# Side-chain changes in a minibinder against a NifU N-terminal domain protein

The starting design is a 71-residue helical minibinder modeled against a Desulfovibrionaceae protein containing the N-terminal domain of NifU, an FeS cluster assembly protein.

Target sequence: MNAEATTAKTRLTVKPLDNYTIEGTSECSACGRAVKMQLLIENDIIVDAGGTVESCGYSRECMAALCATVKGMSVLDAQTVSSEDFQPLMTRVIEKLGCDNWCVAALRIALRNYRLREAA

Starting design: GGDIDNLSEEDVRVIAEEFDAEDEDGRNFLKMMLKIVREDPSAIEEFSEHLLSEEARAAFERAVNRYVFGQ

Co-folded model of the target and the binder:
Amino acid sequence: MNAEATTAKTRLTVKPLDNYTIEGTSECSACGRAVKMQLLIENDIIVDAGGTVESCGYSRECMAALCATVKGMSVLDAQTVSSEDFQPLMTRVIEKLGCDNWCVAALRIALRNYRLREAA
Amino acid sequence: GGDIDNLSEEDVRVIAEEFDAEDEDGRNFLKMMLKIVREDPSAIEEFSEHLLSEEARAAFERAVNRYVFGQ
């Protein structure tokens, strides 16, 4: 095992899900590219989360941290997640960039889409 | 000042590397940082303090001077 890998803070990465229940998309003002959150939901529990952020590593790390934070939450609890909940998982936080807000927006859109589809 | 749509290619490349982005995405990222600074100059210090490489800090500061302060 590579000892250097076990002693260094590792930047989280995000991958799209092969299978998911719902998605939400917002647009990152930083890069003008879409930010997509994907959720696999079973019995109102988020059992997996993923997404796509192709613009830059900082925004990908924001999404990865958010995905890690919401996995295992109920959809109800996930509606209250904010940047402060996942920032501790990030290697650095640059709040004035605002990339984390667009990731949260994508999550909230995904959760709204889920609620609307379930009510239909 | 300078035209934010005609950023220095050297600055773009350095910022792209800092943020693990392709050059075109790095251009949009630097452009966004400059737009934020135009609206909120206190962002200069926050961005400078959180850029990891000295090269990225220098590129950002050059871009601010040229494209925000017109130098």
């Amino acid at each position: 095992m590579n000892a250097e890998a076990t002693t260094a803070k590792t930047r989280l990465t995000v991958k799209p899900l092969d299978n998911y229940t719902i998605e939400g998309t917002s647009e990152c003002s930083a890069c003008g590219r879409a930010v997509k959150m994907q959720l696999l939901i079973e019995n109102d529990i988020i059992v997996d989360a993923g997404g796509t952020v192709e613009s830059c590593g900082y925004s990908r790390e924001c999404m990865a941290a958010l995905c890690a934070t919401v996995k295992g939450m109920s959809v109800l609890d996930a509606q209250t997640v904010s940047s402060e909940d996942f920032q501790p998982l990030m290697t650095r936080v640059i709040e004035k960039l605002g990339c984390d807000n667009w990731c949260v927006a994508a999550l909230r859109i995904a959760l709204r889409n889920y609620r609307l589809r379930e009510a239909a | 000042g300078g035209d934010i749509d005609n950023l220095s290619e050297e600055d773009v490349r350095v910022i792209a590397e800092e943020f693990d982005a392709e050059d075109e995405d790095g251009r949009n990222f630097l452009k966004m940082m400059l737009k934020i600074v135009r609206e909120d100059p206190s962002a200069i210090e926050e961005f400078s303090e959180h850029l990891l490489s000295e090269e990225a800090r220098a590129a950002f500061e050059r871009a601010v001077n040229r494209y925000v302060f017109g130098q």

Binder F19, in helix 1, packs against target Y58, R92 and I94 and forms a backbone hydrogen bond with G57. Helix 2 covers target A30, C31 and C56, while helix 3 lies along I94, K96 and L97. Binder E18, D20, D25 and D40 form salt bridges with target R92, R60, R33 and K96, respectively. All structures and binding outcomes are computed predictions rather than measurements.

## F19G

Glycine removes the binder ring that rests on target Y58, R92 and I94. F19G is predicted to weaken binding greatly. No reliable pose emerges, probably reflecting lost packing and a more flexible helix.

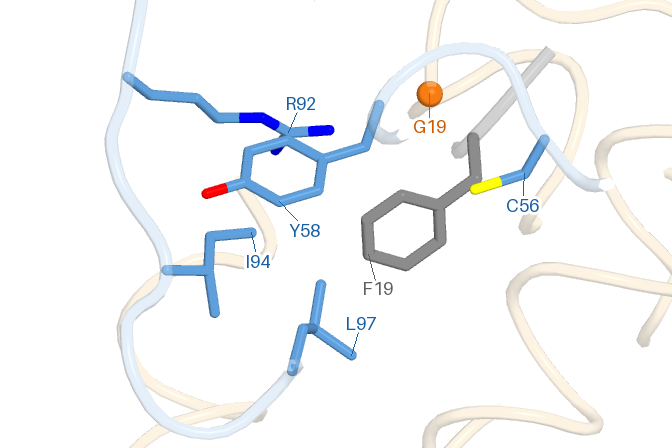
F19G (old side chain gray, new orange) with target Y58, R92 and I94 (blue). Only one of the repeated predictions is pictured each time, with dashes for its possible hydrogen bonds; a bond that most other predictions lack is treated as absent in the text.

## F19L, F29W, I36Q and E46Y

Besides F19, this mutant alters binder F29, which contacts target C56 and L97; I36, which grazes K96 and L97; and E46, which hydrogen-bonds to the E95 and K96 backbone. Placed in the starting design, these changes shift predicted binding very unfavorably. The pose is uncertain, and their individual effects cannot be separated here.

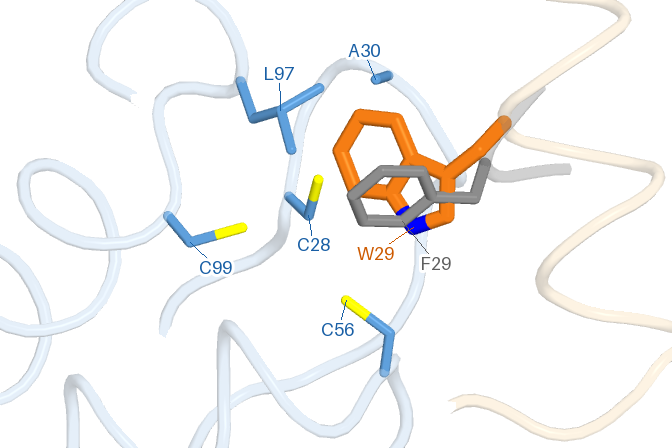
F29W with target A30, C56 and L97.

## F19L

Leucine alone replaces the ring lying against target Y58, R92 and I94. Due to F19L, the modeled interaction is severely undermined. With no dependable pose, the reason is tentative, but hydrophobicity appears insufficient without phenylalanine's flat shape.

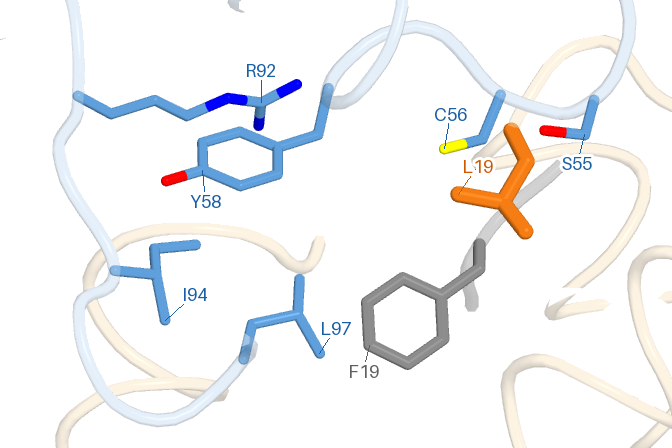
F19L with target Y58, R92 and I94.

## M32Y

Binder M32, in helix 2, touches target A30. M32Y improves predicted binding, and this mutant becomes the current lead. Tyrosine spans target S29, A30 and L97 and hydrogen-bonds to the L97 backbone. The broader packing likely outweighs a hydrogen bond lost between binder E18 and target R92.

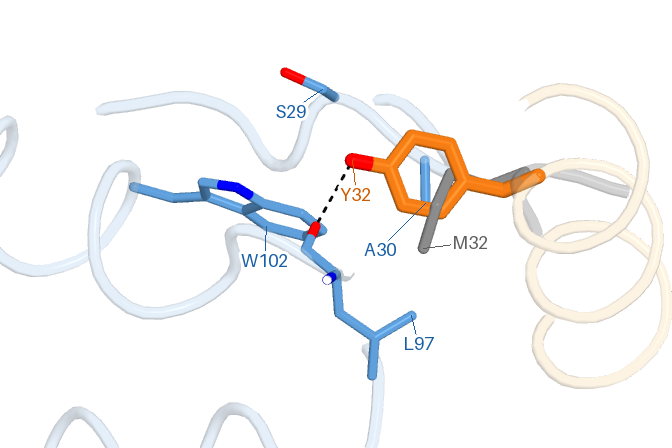
M32Y with target S29, A30 and L97.

## D25A, N28H, Y32E and L51M

Binder D25 pairs with target R33, N28 contacts C31, Y32 spans S29, A30 and L97, and loop residue L51 brushes R92. In the current lead, these changes shift computed binding unfavorably. Binder H28 and M51 preserve the earlier contacts, but A25 loses the salt bridge and E32 reaches only target A30. Either loss could be responsible.

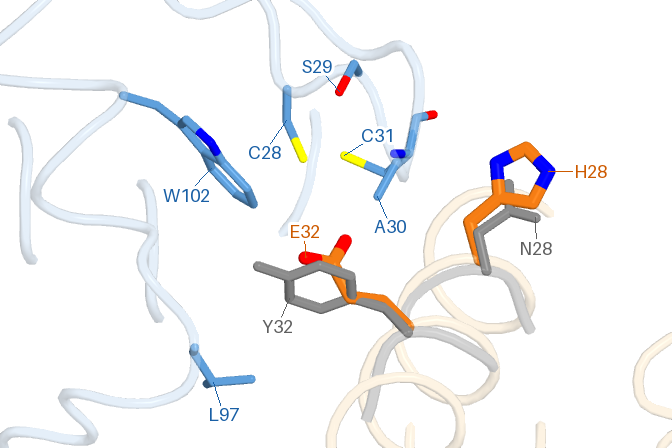
Y32E and N28H with target S29, A30, C31 and L97.

## L52E

Binder L52, in the loop after helix 3, leans on target R92. Due to L52E, the predicted interaction is reinforced, and the change joins M32Y in the current lead. Glutamate retains the packing and adds salt bridges to target R11 and R92, suggesting that this basic patch rewards negative charge.

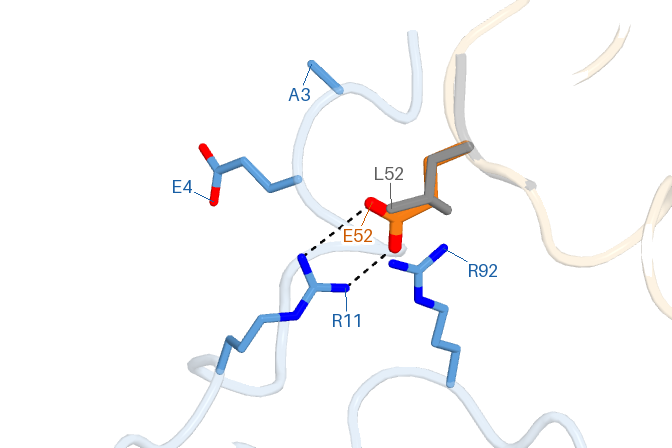
L52E with target R11 and R92.

## F29M, P41E, H50Q and L51M

Binder F29 contacts target C56 and L97, while P41 has no steady partner. Binder H50 touches target I94 and hydrogen-bonds through its backbone to R92, which binder L51 grazes. Together, the changes improve predicted binding, and all four are carried forward.

Binder Q50 and M51 reproduce the old contacts, E41 gains none, and M29 keeps only target C56. Binder Y32 also loses its hydrogen bond. These contacts do not explain the gain, and no single change can be credited.

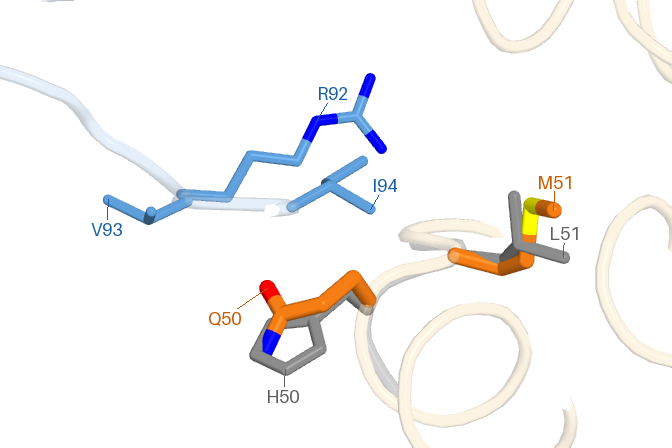
H50Q and L51M with target R92, V93 and I94.

## A43K

Binder A43, in helix 3, sits against target K96. A43K, when placed in the current lead, shifts modeled binding very unfavorably. The new lysine finds no stable contact, binder E18 switches from target R92 to K96, and binder F19 leaves target Y58 and I94 for K96 and L97. Bulk and like charge beside target K96 probably displace the binder.

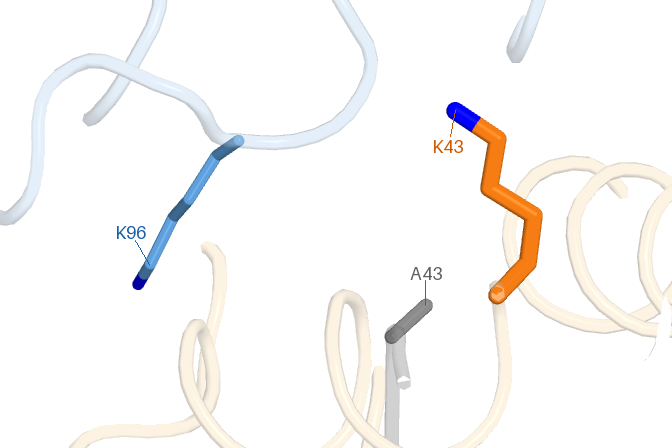
A43K with target K96.

## F19T, D20E, N28I and E46H

Binder F19 contacts target Y58, R92 and I94, D20 pairs with R60, N28 touches C31, and E46 holds the E95 and K96 backbone. Due to these changes, the computed interaction is greatly undermined.

Binder E20 adds a salt bridge to target R11, and I28 still touches C31. However, binder T19 packs against target Y58 alone, H46 hydrogen-bonds to V93 instead, and E52 loses its bridge to R92. The missing phenyl ring is a likely contributor, given the single changes at position 19.

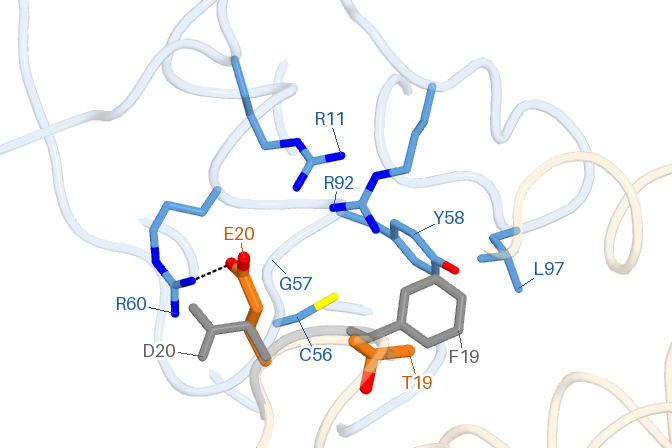
F19T and D20E with target R11, G57, Y58 and R60.

## N28H

Binder N28, in helix 2, rests on target C31. N28H has essentially no effect on predicted binding and is not retained. Histidine keeps that contact and adds packing and a hydrogen bond at target A30, but these additions apparently bring little net benefit.

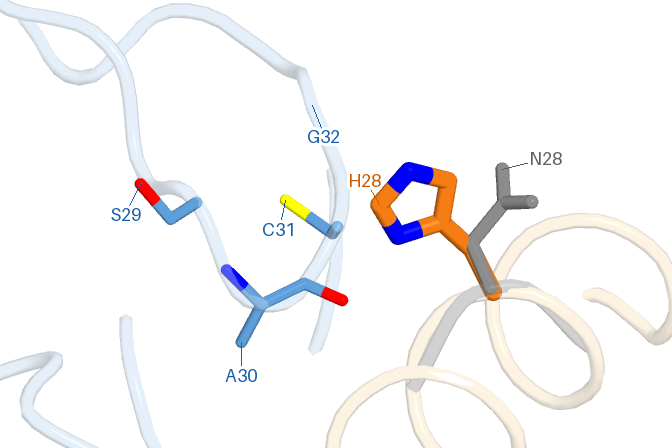
N28H with target A30 and C31.

## N28W, Y32M, E46D and E52R

Binder N28 and Y32 cover the target's S29–C31 loop, E46 holds the E95 and K96 backbone, and E52 bridges R11 and R92. Introduced into the current lead, the changes cause a large unfavorable shift in predicted binding. No trustworthy pose remains. An arginine facing two target arginines may be repelled, although the other changes could also contribute.

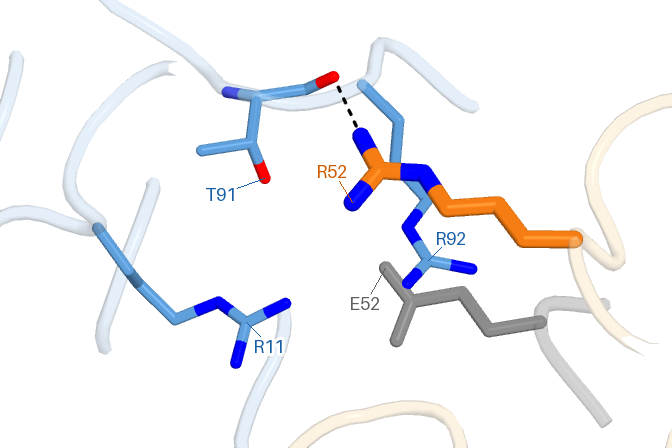
E52R with target R11, T91 and R92.

## E18I, F19W, Y32A and S42K

Binder E18 pairs with target R92, F19 and Y32 supply aromatic packing, and S42 skims target K96. Due to the four changes, the modeled interaction is severely undermined. The binder cannot be placed reliably. Lost charge pairing, lost packing and crowding by tryptophan are all possible causes.

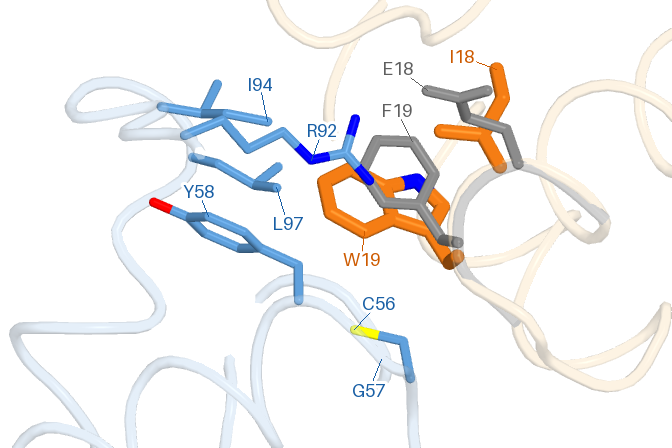
F19W and E18I, overlaid on the earlier design's pose, with target Y58, R92 and I94.

## F19E, A21K, S42D and E52Q

Binder F19 lies against target Y58, R92 and I94, A21 touches C56, S42 skims K96, and E52 pairs with R11 and R92. The changes sharply weaken predicted binding. The pose is again unresolved, but placing a carboxylate in a largely nonpolar site and neutralizing binder E52 are both plausible penalties.

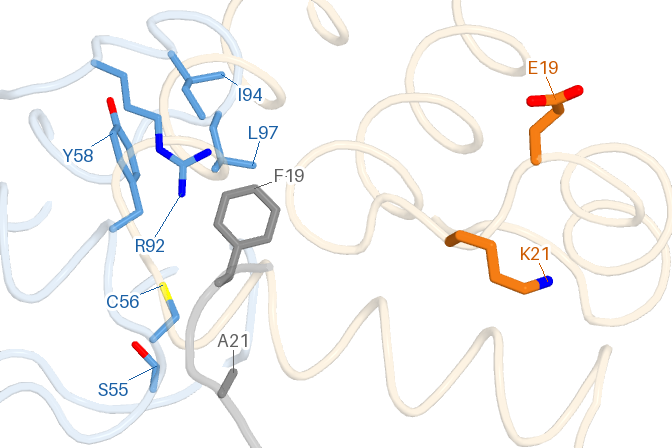
F19E and A21K, overlaid on the earlier design's pose, with target C56, Y58 and I94.

## Q50D

Binder Q50, ending helix 3, contacts target I94 and hydrogen-bonds through its backbone to R92. In the current lead, Q50D shifts expected binding unfavorably. Aspartate keeps both contacts, but binder E46 loses its hold on target I94, E95 and K96. Repulsion between the two binder acids, one turn apart, may be the cause.

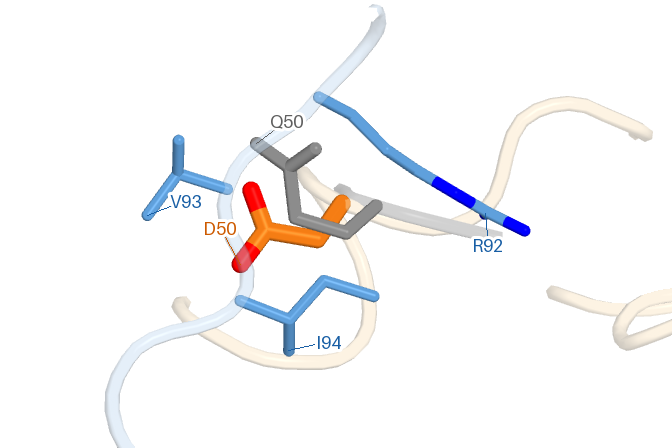
Q50D with target R92, V93 and I94.

## Y32F

Binder Y32 covers target S29, A30 and L97. With Y32F, the predicted interaction is essentially undisturbed, and the current lead keeps tyrosine. Phenylalanine reaches the same residues, suggesting that the ring matters more than the hydroxyl.

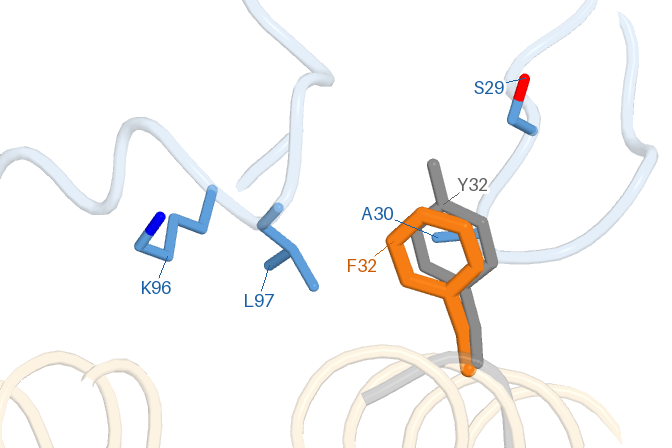
Y32F with target S29, A30 and L97.

## M51R

Binder loop residue M51 only brushes target R92. M51R has no appreciable effect on computed binding and is not kept. Arginine brings like charge near target R92, and the packing of binder F19 and M29 shifts. This peripheral position may let solvent screen the repulsion.

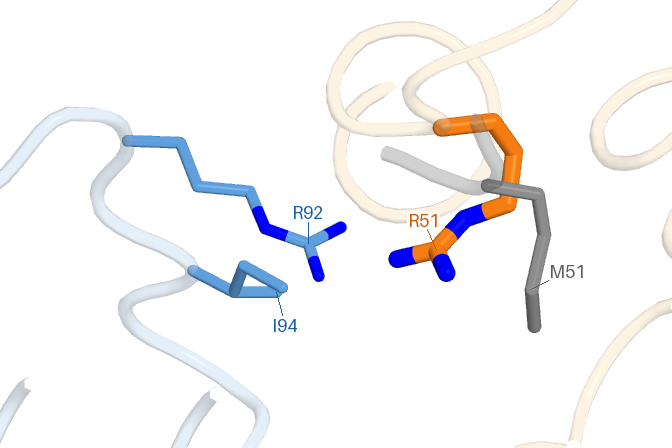
M51R with target R92 and I94.

## Q50Y

Tyrosine replaces the binder glutamine beside target R92 and I94. Placed in the current lead, Q50Y shifts predicted binding very unfavorably. The ring contacts target Y58, R92 and I94, and its hydroxyl can hydrogen-bond to R11, yet salt bridges from binder E18 to target R92 and from binder E52 to target R11 disappear. Its bulk probably disrupts pairings worth more than the added packing.

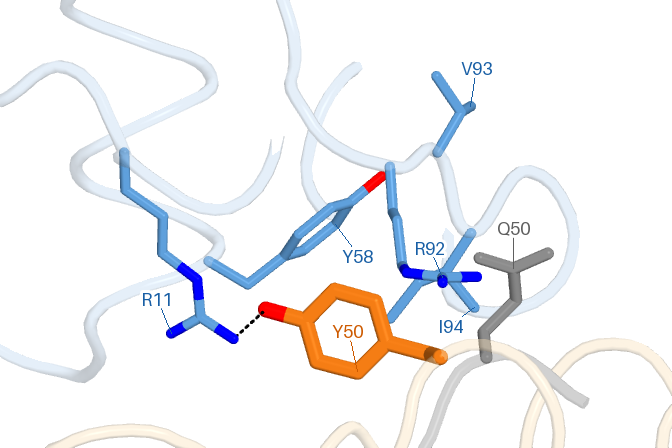
Q50Y with target R11, Y58, R92 and I94.

## The final design and what the target favors

The best design carries F29M, M32Y, P41E, H50Q, L51M and L52E. Its interface is modeled with confidence, and its predicted binding is far better than that of the starting design.

Final design: GGDIDNLSEEDVRVIAEEFDAEDEDGRNMLKYMLKIVREDESAIEEFSEQMESEEARAAFERAVNRYVFGQ

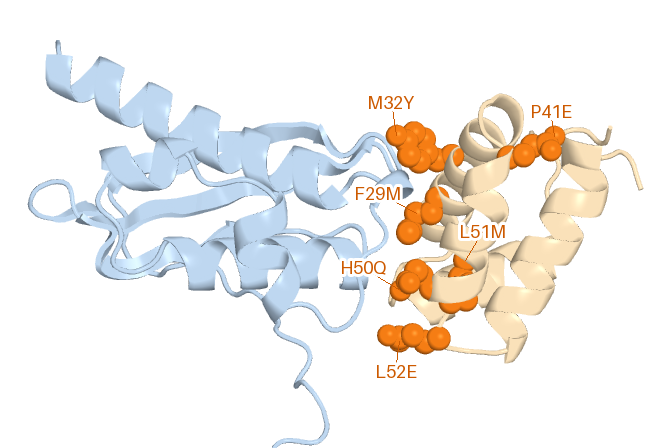
The final complex, with the target pale blue, the binder pale orange and side chains that differ from the start as orange spheres.

The predictions favor two aromatic anchors on the binder: phenylalanine at 19, against target Y58, R92 and I94, and tyrosine or phenylalanine at 32, across target S29, A30 and L97. They also favor glutamate at 52, facing target R11 and R92. Binder acids at 18, 20, 25 and 40 complement the target's basic residues, and binder E46 engages its backbone, although none of these five is tested alone.

Alanine suits binder position 43 and glutamine suits 50, while histidine at 28 and arginine at 51 are tolerated. The predictions disfavor replacing binder F19, placing lysine at 43 against target K96, and putting aspartate or tyrosine at 50, where either appears to disturb neighboring polar contacts.